Researcher: The target is an ImmA/IrrE family metallo-endopeptidase from Paenibacillus.

Target sequence: MQIKVAGTHYEVVREKLLGAAENIYGDANFTIHRIRIDESITPERAQQTLIHELLHAIFYEAGYDEQDEDVIRRVSTVLYQVLADNDVLSLMEEVAEKAVIH

Starting minibinder: SLREEAKEAFERLASVQYKLSGGKYPSGQYPSLEEMRENAKKFSPDELKEMIEVLEYFKDFVKENYGEEDKEKVEKVVENINKQIDLLEEVLNQ

Predicted structure:
Amino acid sequence: MQIKVAGTHYEVVREKLLGAAENIYGDANFTIHRIRIDESITPERAQQTLIHELLHAIFYEAGYDEQDEDVIRRVSTVLYQVLADNDVLSLMEEVAEKAVIH
Amino acid sequence: SLREEAKEAFERLASVQYKLSGGKYPSGQYPSLEEMRENAKKFSPDELKEMIEVLEYFKDFVKENYGEEDKEKVEKVVENINKQIDLLEEVLNQ
Repeated sequence: MQIKVAGTHYEVVREKLLGAAENIYGDANFTIHRIRIDESITPERAQQTLIHELLHAIFYEAGYDEQDEDVIRRVSTVLYQVLADNDVLSLMEEVAEKAVIH
Repeated sequence: SLREEAKEAFERLASVQYKLSGGKYPSGQYPSLEEMRENAKKFSPDELKEMIEVLEYFKDFVKENYGEEDKEKVEKVVENINKQIDLLEEVLNQ
């Protein structure tokens, strides 16, 4: 799986026993452009973990070499809920089209 | 069933890891062994014993179900789990 972040392609992998071996549900490696997500966590936890690691990658590609984990955790939790509760892309299209229709 | 047993085993492990993290979402950076030790002191002896039982069960579970497919990863899991058992036993015996 891949995701493009500011022109950089990150590989997204589901890794067996990541949580059990390393005590993390996921991580982001900016040198090799890889996001790992533990294979055994629930679908909802995997989605939340992806958003958390994606936010790390967004900050890094925006020029923040160090990211405060407390900020990432709090913001990604809310961001995940926004994405889970809404169809943001459809809303963006709707907003852009409002002035075009009679 | 084995699928249901696997789901339960991972969920029980996640509960222990959540407690040792101090209630933080474990992503990117996990607390040091010293921080985990301090977090463990907040639990009763009975809770510590239950956490140890969960960790011991998971160690046996992973050896049985993953031991032939990924020996290197299983060894890393066992090493990590043993570190967590050791710190819980130290706290329990203080």

All structures and binding outcomes here are predictions, with no measurements behind them.

What does the binder replacement N80->M do?

Modeller: Computed binding goes down. Binder N80, in helix 4, rests against target A21 and hydrogen-bonds to target N23 and the backbone of A20. Methionine lacks the amide for those bonds, which may explain the loss, although the mutant cannot be placed reliably on the target. The starting sequence remains the working design.

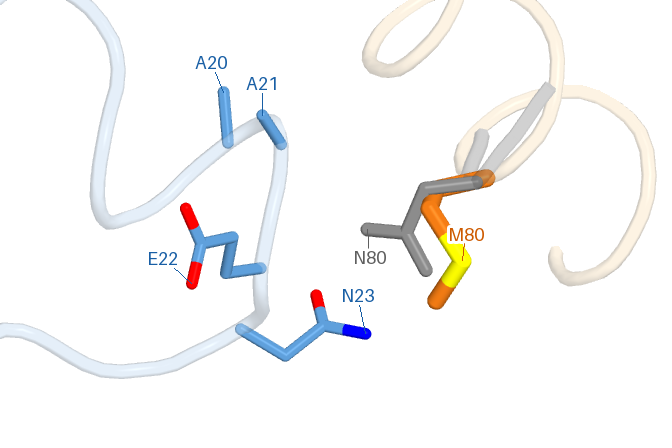
N80->M near target A20, A21, E22 and N23, with the old side chain gray, the new one orange and target residues blue. These views use one predicted model apiece and draw its polar contacts as dashes; a bond that most other predictions lack is treated as absent in the text.

Researcher: What about D70->A in the binder?

Modeller: It is predicted to destabilize the complex severely, so D70 stays. This loop aspartate has no consistent target partner in the starting model, and the mutant has no dependable binding arrangement. The contacts do not explain so large a loss.

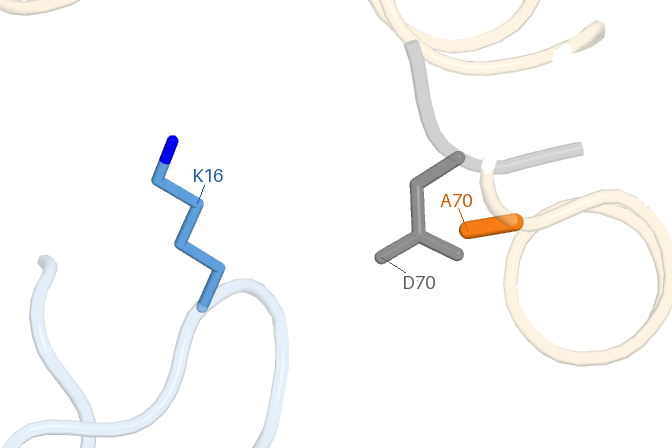
D70->A, shown with target K16.

Researcher: And K76->R, in helix 4?

Modeller: The modelled interface deteriorates. Binder K76 lies against target A21 and forms a salt bridge with target E22. Arginine keeps the charge, so its broader tip may be the difficulty, but the mutant's placement is too uncertain to tell. Lysine is retained.

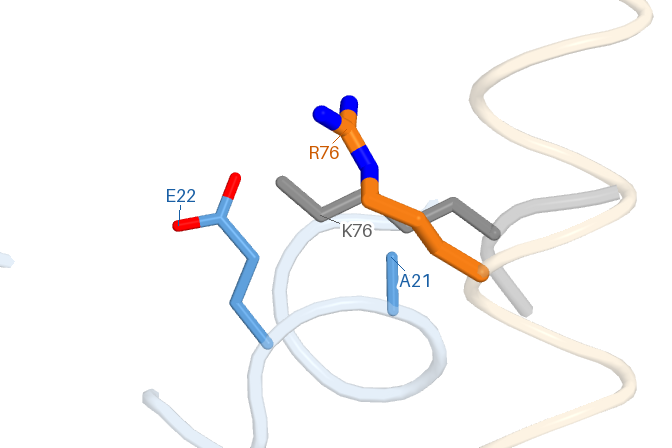
K76->R beside target A21 and E22.

Researcher: How does Y30->R fare?

Modeller: Computed binding goes up. The binder's loop tyrosine leans on target N23, whereas arginine lies along target E22 and I24 and makes a salt bridge with E22. That pairing plausibly outweighs the nearby positive charge of target R36. Elsewhere, binder Q29 meets target E69, and binder D70 gains a salt bridge with target K16. R30 enters the working design.

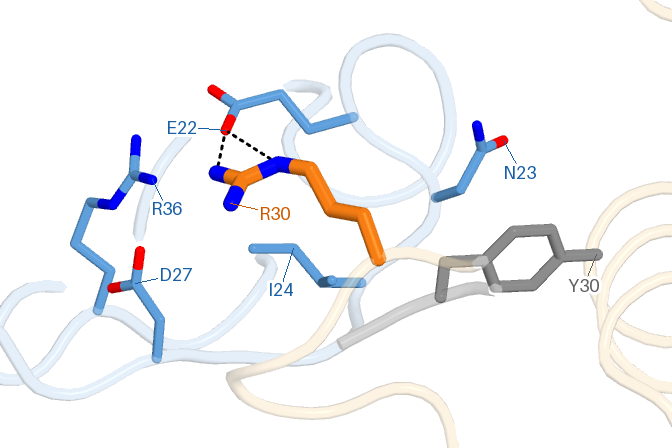
Y30->R among target E22, N23, I24, D27 and R36.

Researcher: What happens with S27->Y in the same loop?

Modeller: The modelled interface is about as good as before. Binder S27 touches target H52 and hydrogen-bonds to E53. Tyrosine gives up that bond and sits against target T49 and H52, while binder Q17 gains a hydrogen bond to target Y25. The gains may simply offset the loss, and serine stays.

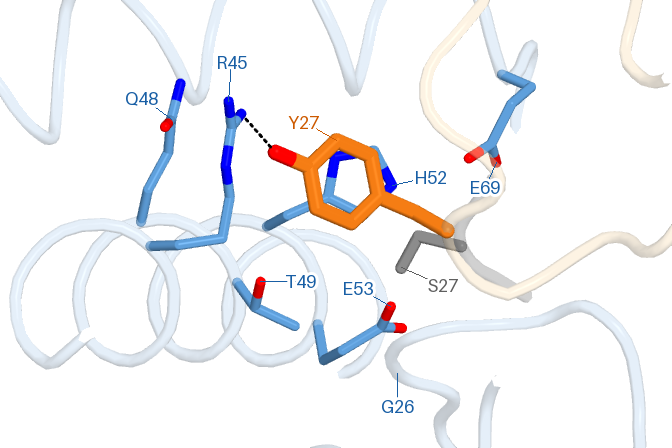
S27->Y with target residues including T49, H52 and E53.

Researcher: And the loop replacement K24->Q?

Modeller: Computed binding is essentially unchanged. Binder K24 only grazes target R73, another positive residue. Neutral glutamine settles against R73 and hydrogen-bonds to it. Binder Q17 also gains packing and a hydrogen bond with target Y25, and binder K73 bonds to the backbone of target K16. These additions look favorable but bring no clear benefit, so K24 remains.

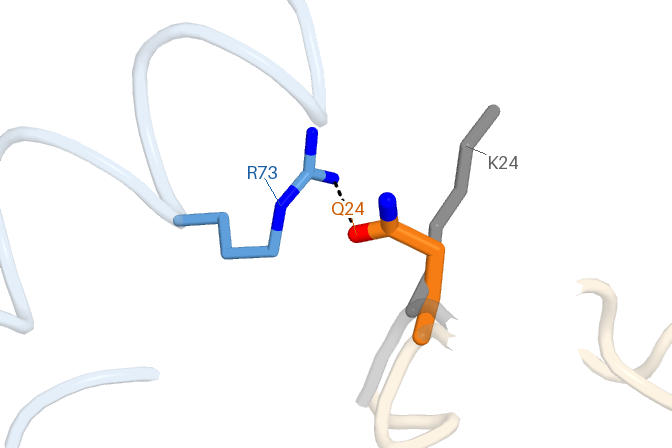
K24->Q next to target R73.

Researcher: What does Q84->V do in helix 4?

Modeller: It is predicted neither to stabilize nor to destabilize the complex. Binder Q84 hydrogen-bonds to target N23, while valine finds no lasting partner. That bond seems dispensable, though a new one between binder Q17 and target Y25 may compensate. The working design keeps Q84.

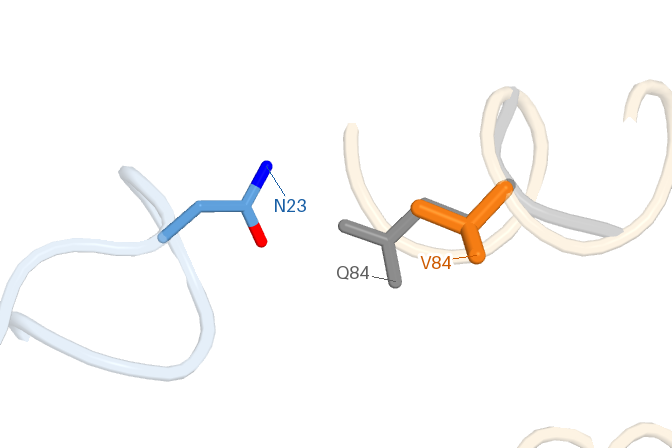
Q84->V, shown with target N23.

Researcher: How about F10->P/F58->I together?

Modeller: The modelled interface deteriorates, and neither is kept. In helix 1, binder F10 covers target L17 and S40, but proline reaches only S40. In helix 3, binder F58 touches target A20, a contact isoleucine does not sustain. Binder D70 also loses its salt bridge with target K16, although binder E11 gains contacts with target T42 and R45, and the backbone of binder A14 bonds to target Y25. Lost aromatic packing or proline's strain on a helix could be responsible; this mutant cannot separate them.

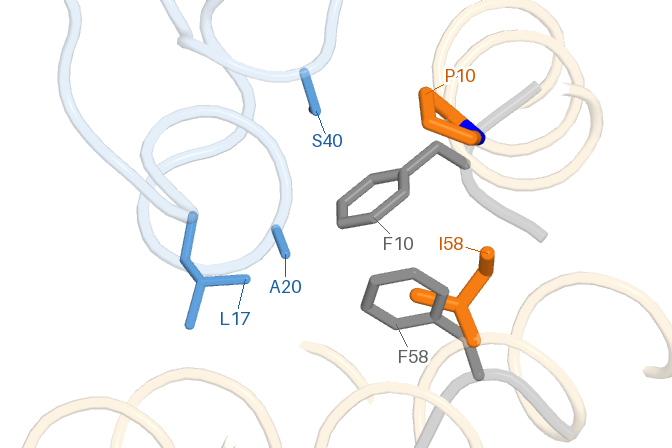
F10->P/F58->I around target L17, A20 and S40.

Researcher: What comes of Q17->L, in helix 1?

Modeller: The modelled interface improves. Binder Q17 hydrogen-bonds to target N23 and the backbone of G19. Leucine cannot make those bonds and instead nestles against target N23 and Y25. A nonpolar side chain probably suits the tyrosine ring, and it costs less to remove from water than an amide. The working design now carries L17 along with R30.

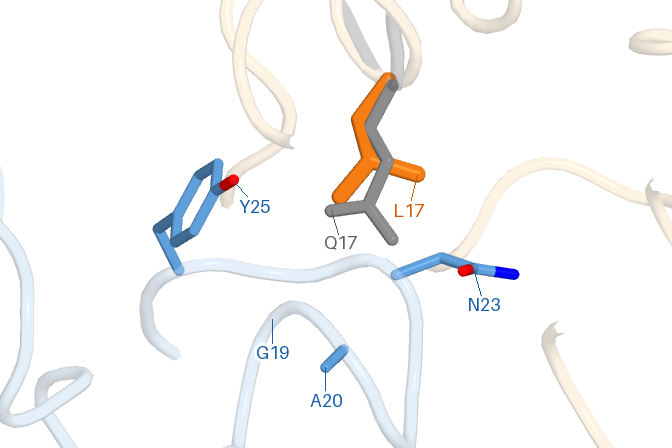
Q17->L beside target G19, A20, N23 and Y25.

Researcher: And Y66->E, in the loop after helix 3?

Modeller: This replacement is predicted to destabilize the complex. Binder Y66 lies against target L17, which glutamate hardly reaches. A charged carboxylate is probably a poor substitute for a ring beside that leucine, even with a new hydrogen bond from binder K73 to the backbone of target K16. Tyrosine stays.

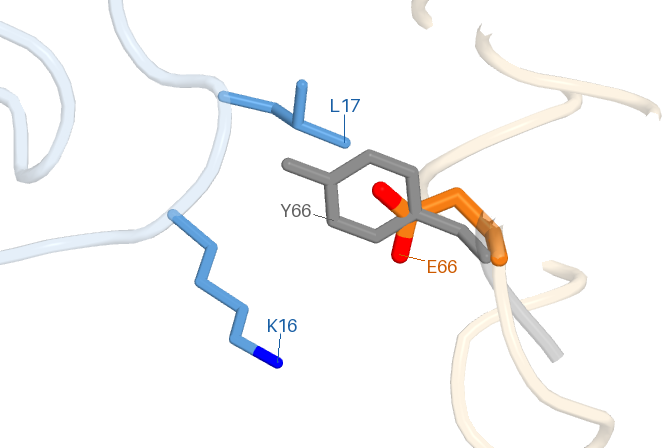
Y66->E near target K16 and L17.

Researcher: What does the pair S27->Y/K83->R give?

Modeller: Computed binding goes down sharply, and both are set aside. Binder Y27 loses serine's hydrogen bond to target E53, makes one to Q48, and contacts Q48, T49 and H52. Binder position 83, in helix 4, has no persistent target contact as lysine or arginine. Since S27->Y alone is neutral in an earlier working design, the cause could be R83, the combination or the changed background. The contacts leave it open.

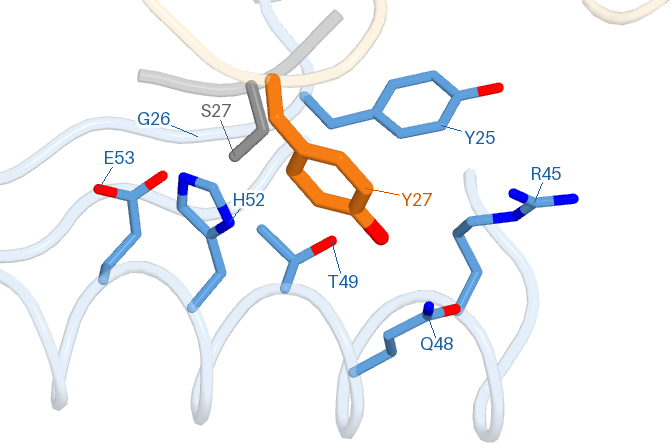
S27->Y with target residues including Q48, T49, H52 and E53.

Researcher: What about L13->H, in helix 1?

Modeller: Computed binding holds level. Leucine and histidine both rest on target A20, suggesting that this contact tolerates some polarity. Elsewhere, hydrogen bonds appear from binder Y25 to target T49 and from binder K73 to the backbone of target K16, while binder D70 loses its salt bridge to that lysine. L13 is retained.

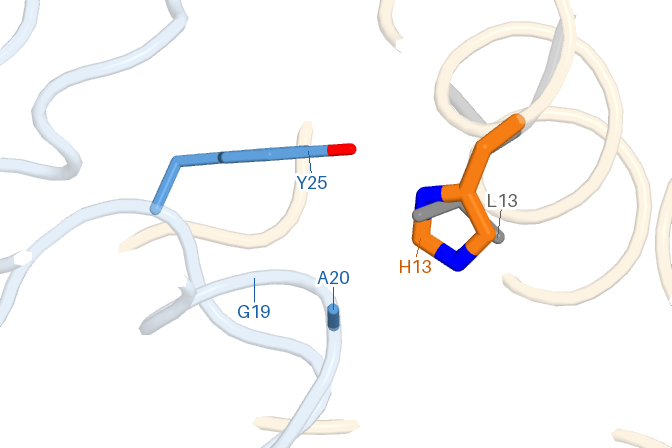
L13->H near target G19, A20 and Y25.

Researcher: How does N80->V compare with the working design?

Modeller: The modelled interface deteriorates greatly. Valine only brushes target A20 and A21 and lacks asparagine's hydrogen bonds to the A20 backbone and N23. Other contacts go too: binder L17 leaves target Y25, the backbone of binder G28 loses its bond to target E53, and binder K76 loses its salt bridge with target E22. This suggests that N80, which stays, helps seat the wider interface.

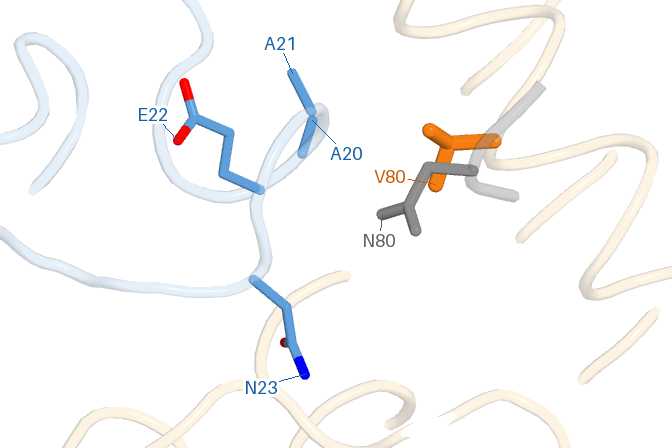
N80->V beside target A20, A21, E22 and N23.

Researcher: And the loop replacements S27->Y/D70->Q?

Modeller: Together they are predicted to destabilize the complex strongly. Binder Y27 trades serine's bond to target E53 for a backbone hydrogen bond with G26, and lies against Q48, T49 and H52. Binder Q70 touches target K16 but cannot form aspartate's salt bridge. A need for aspartate would fit the D70->A result too, but this pair does not isolate it. Neither replacement is adopted.

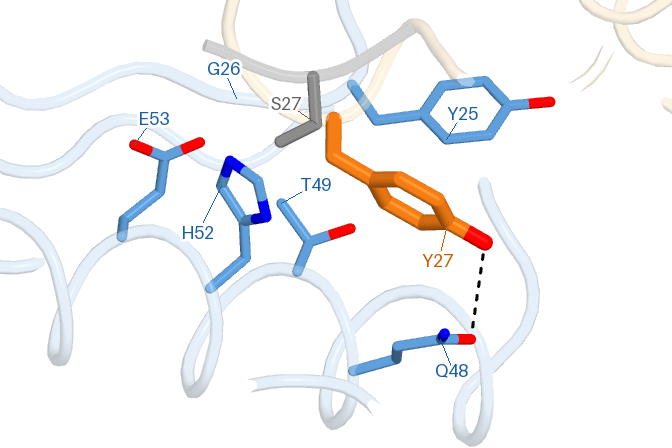
S27->Y with target Y25, G26, Q48, T49, H52 and E53.

Researcher: What is the result for N80->I?

Modeller: Computed binding goes down steeply, so asparagine remains. No trustworthy bound arrangement emerges, but isoleucine cannot reproduce the amide's hydrogen bonds to target N23 and the A20 backbone. Methionine, valine and isoleucine all lose ground despite their different shapes, which points to a need for polar bonding here.

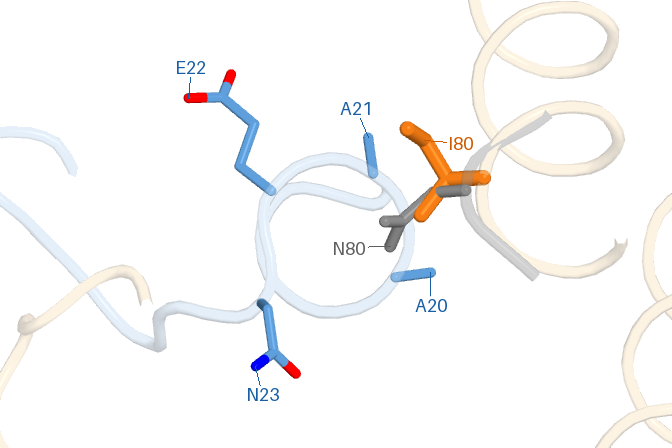
N80->I, shown with target A20, A21, E22 and N23.

Researcher: What happens with K24->D/P26->V?

Modeller: The modelled interface deteriorates markedly. In the working design, binder K24 lies against target R73 despite their like charges, while binder P26 packs against target Y25 and shares a backbone hydrogen bond with it. Aspartate might seem a better partner for arginine, yet the mutant has no reliable placement. Losing proline's rigidity could unsettle the loop, though either replacement may contribute. Both are dropped.

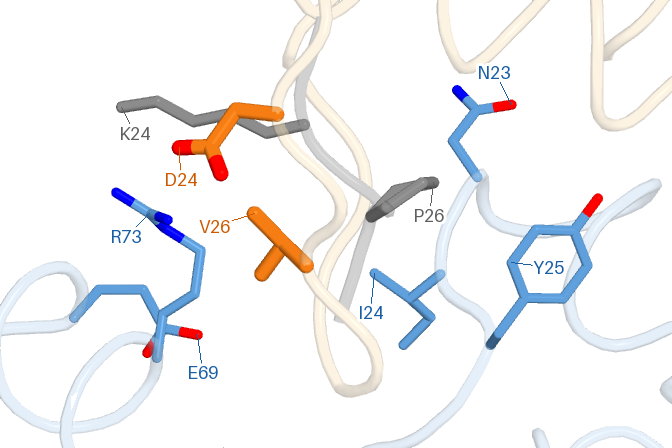
K24->D/P26->V laid onto the earlier design's pose, with target N23, I24, Y25, E69 and R73.

Researcher: And Y18->I/Q84->N?

Modeller: This pair is predicted to stabilize the complex. Binder position 18, in helix 1, has no regular target contact before or after, and the shorter N84 keeps glutamine's hydrogen bond to target N23. The differences lie elsewhere: binder A14 now meets target Y25, binder L17 meets target G19, and binder S27 loses its bond to target E53. Helix 1 may sit more snugly, but neither replacement can take the credit alone. Both join the working design.

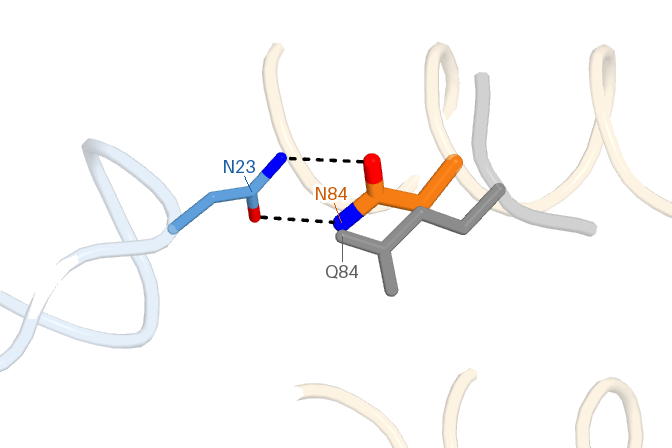
Q84->N next to target N23.

Researcher: What does S27->Y do on this background?

Modeller: Computed binding stays about the same. Binder S27 now contacts just target H52, and tyrosine adds packing against target G26 and T49. As with the earlier single replacement, covering more surface brings no evident advantage, so serine is kept.

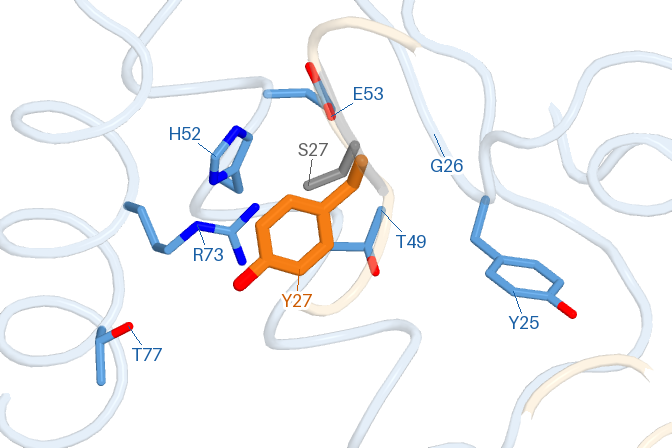
S27->Y with target residues including G26, T49 and H52.

Researcher: And L33->E, in helix 2?

Modeller: The modelled interface neither improves nor deteriorates appreciably. Neither side chain engages the target consistently, which probably explains the tolerance. Binder S27 regains its hydrogen bond to target E53 without a clear benefit, and L33 stays.

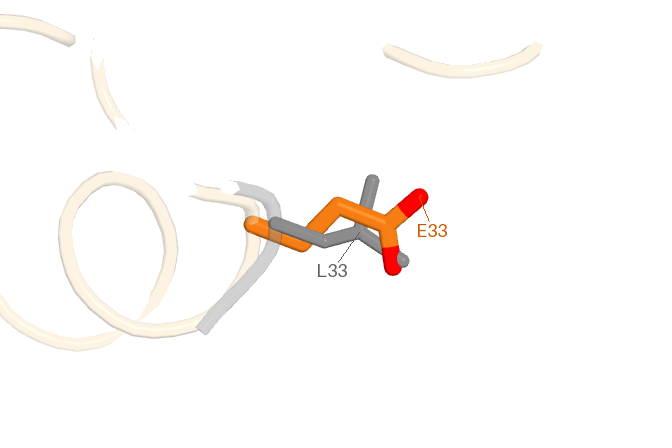
L33->E, with no target residue close enough to be drawn.

Researcher: Which design is best overall?

Modeller: The one carrying Q17->L/Y18->I/Y30->R/Q84->N. Its computed binding is far above that of the starting design, and its interface is predicted with confidence.

Final sequence: SLREEAKEAFERLASVLIKLSGGKYPSGQRPSLEEMRENAKKFSPDELKEMIEVLEYFKDFVKENYGEEDKEKVEKVVENINKNIDLLEEVLNQ

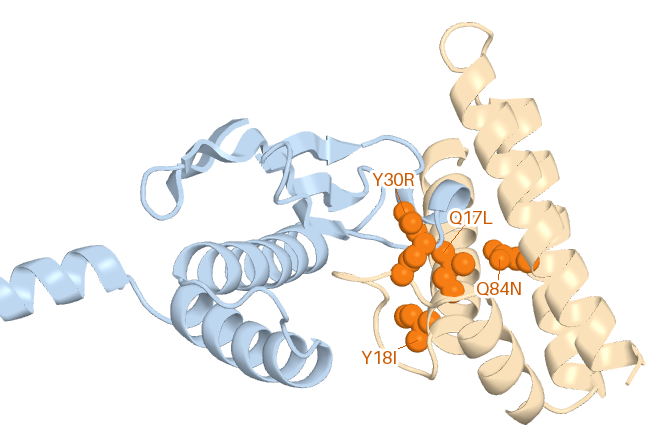
The whole final complex, with the target pale blue, the binder pale orange and side chains that differ from the start as orange spheres.

Researcher: What does this target want from a binder?

Modeller: The predictions favor a close fit around the target stretch from E15 to G26. Binder F10, F58, V62, Y66 and V77 supply aromatic and aliphatic cover for target L17, and leucine is preferred to glutamine at binder position 17, beside target Y25. Binder position 80 favors asparagine, which bonds to target N23 and the backbone of A20 and A21. In the loop, binder P26 and G28 pair backbone to backbone with target Y25 and G26.

Complementary charges surround this packing: binder R30 and K76 meet target E22, binder K73 meets target E15, and binder D70 meets target K16. Binder I18 and N84 are favored as a pair, while positions 13, 24, 27, 33 and 84 tolerate the single replacements tried.

The models argue against hydrophobic residues at binder position 80, giving up D70, glutamate at 66 and arginine at 76. They also disfavor F10->P/F58->I, K24->D/P26->V and S27->Y/K83->R as combinations. Above all, they favor preserving the packing around target L17 and the hydrogen bonds of binder N80, while offering target E22 a positive partner and target Y25 a nonpolar one.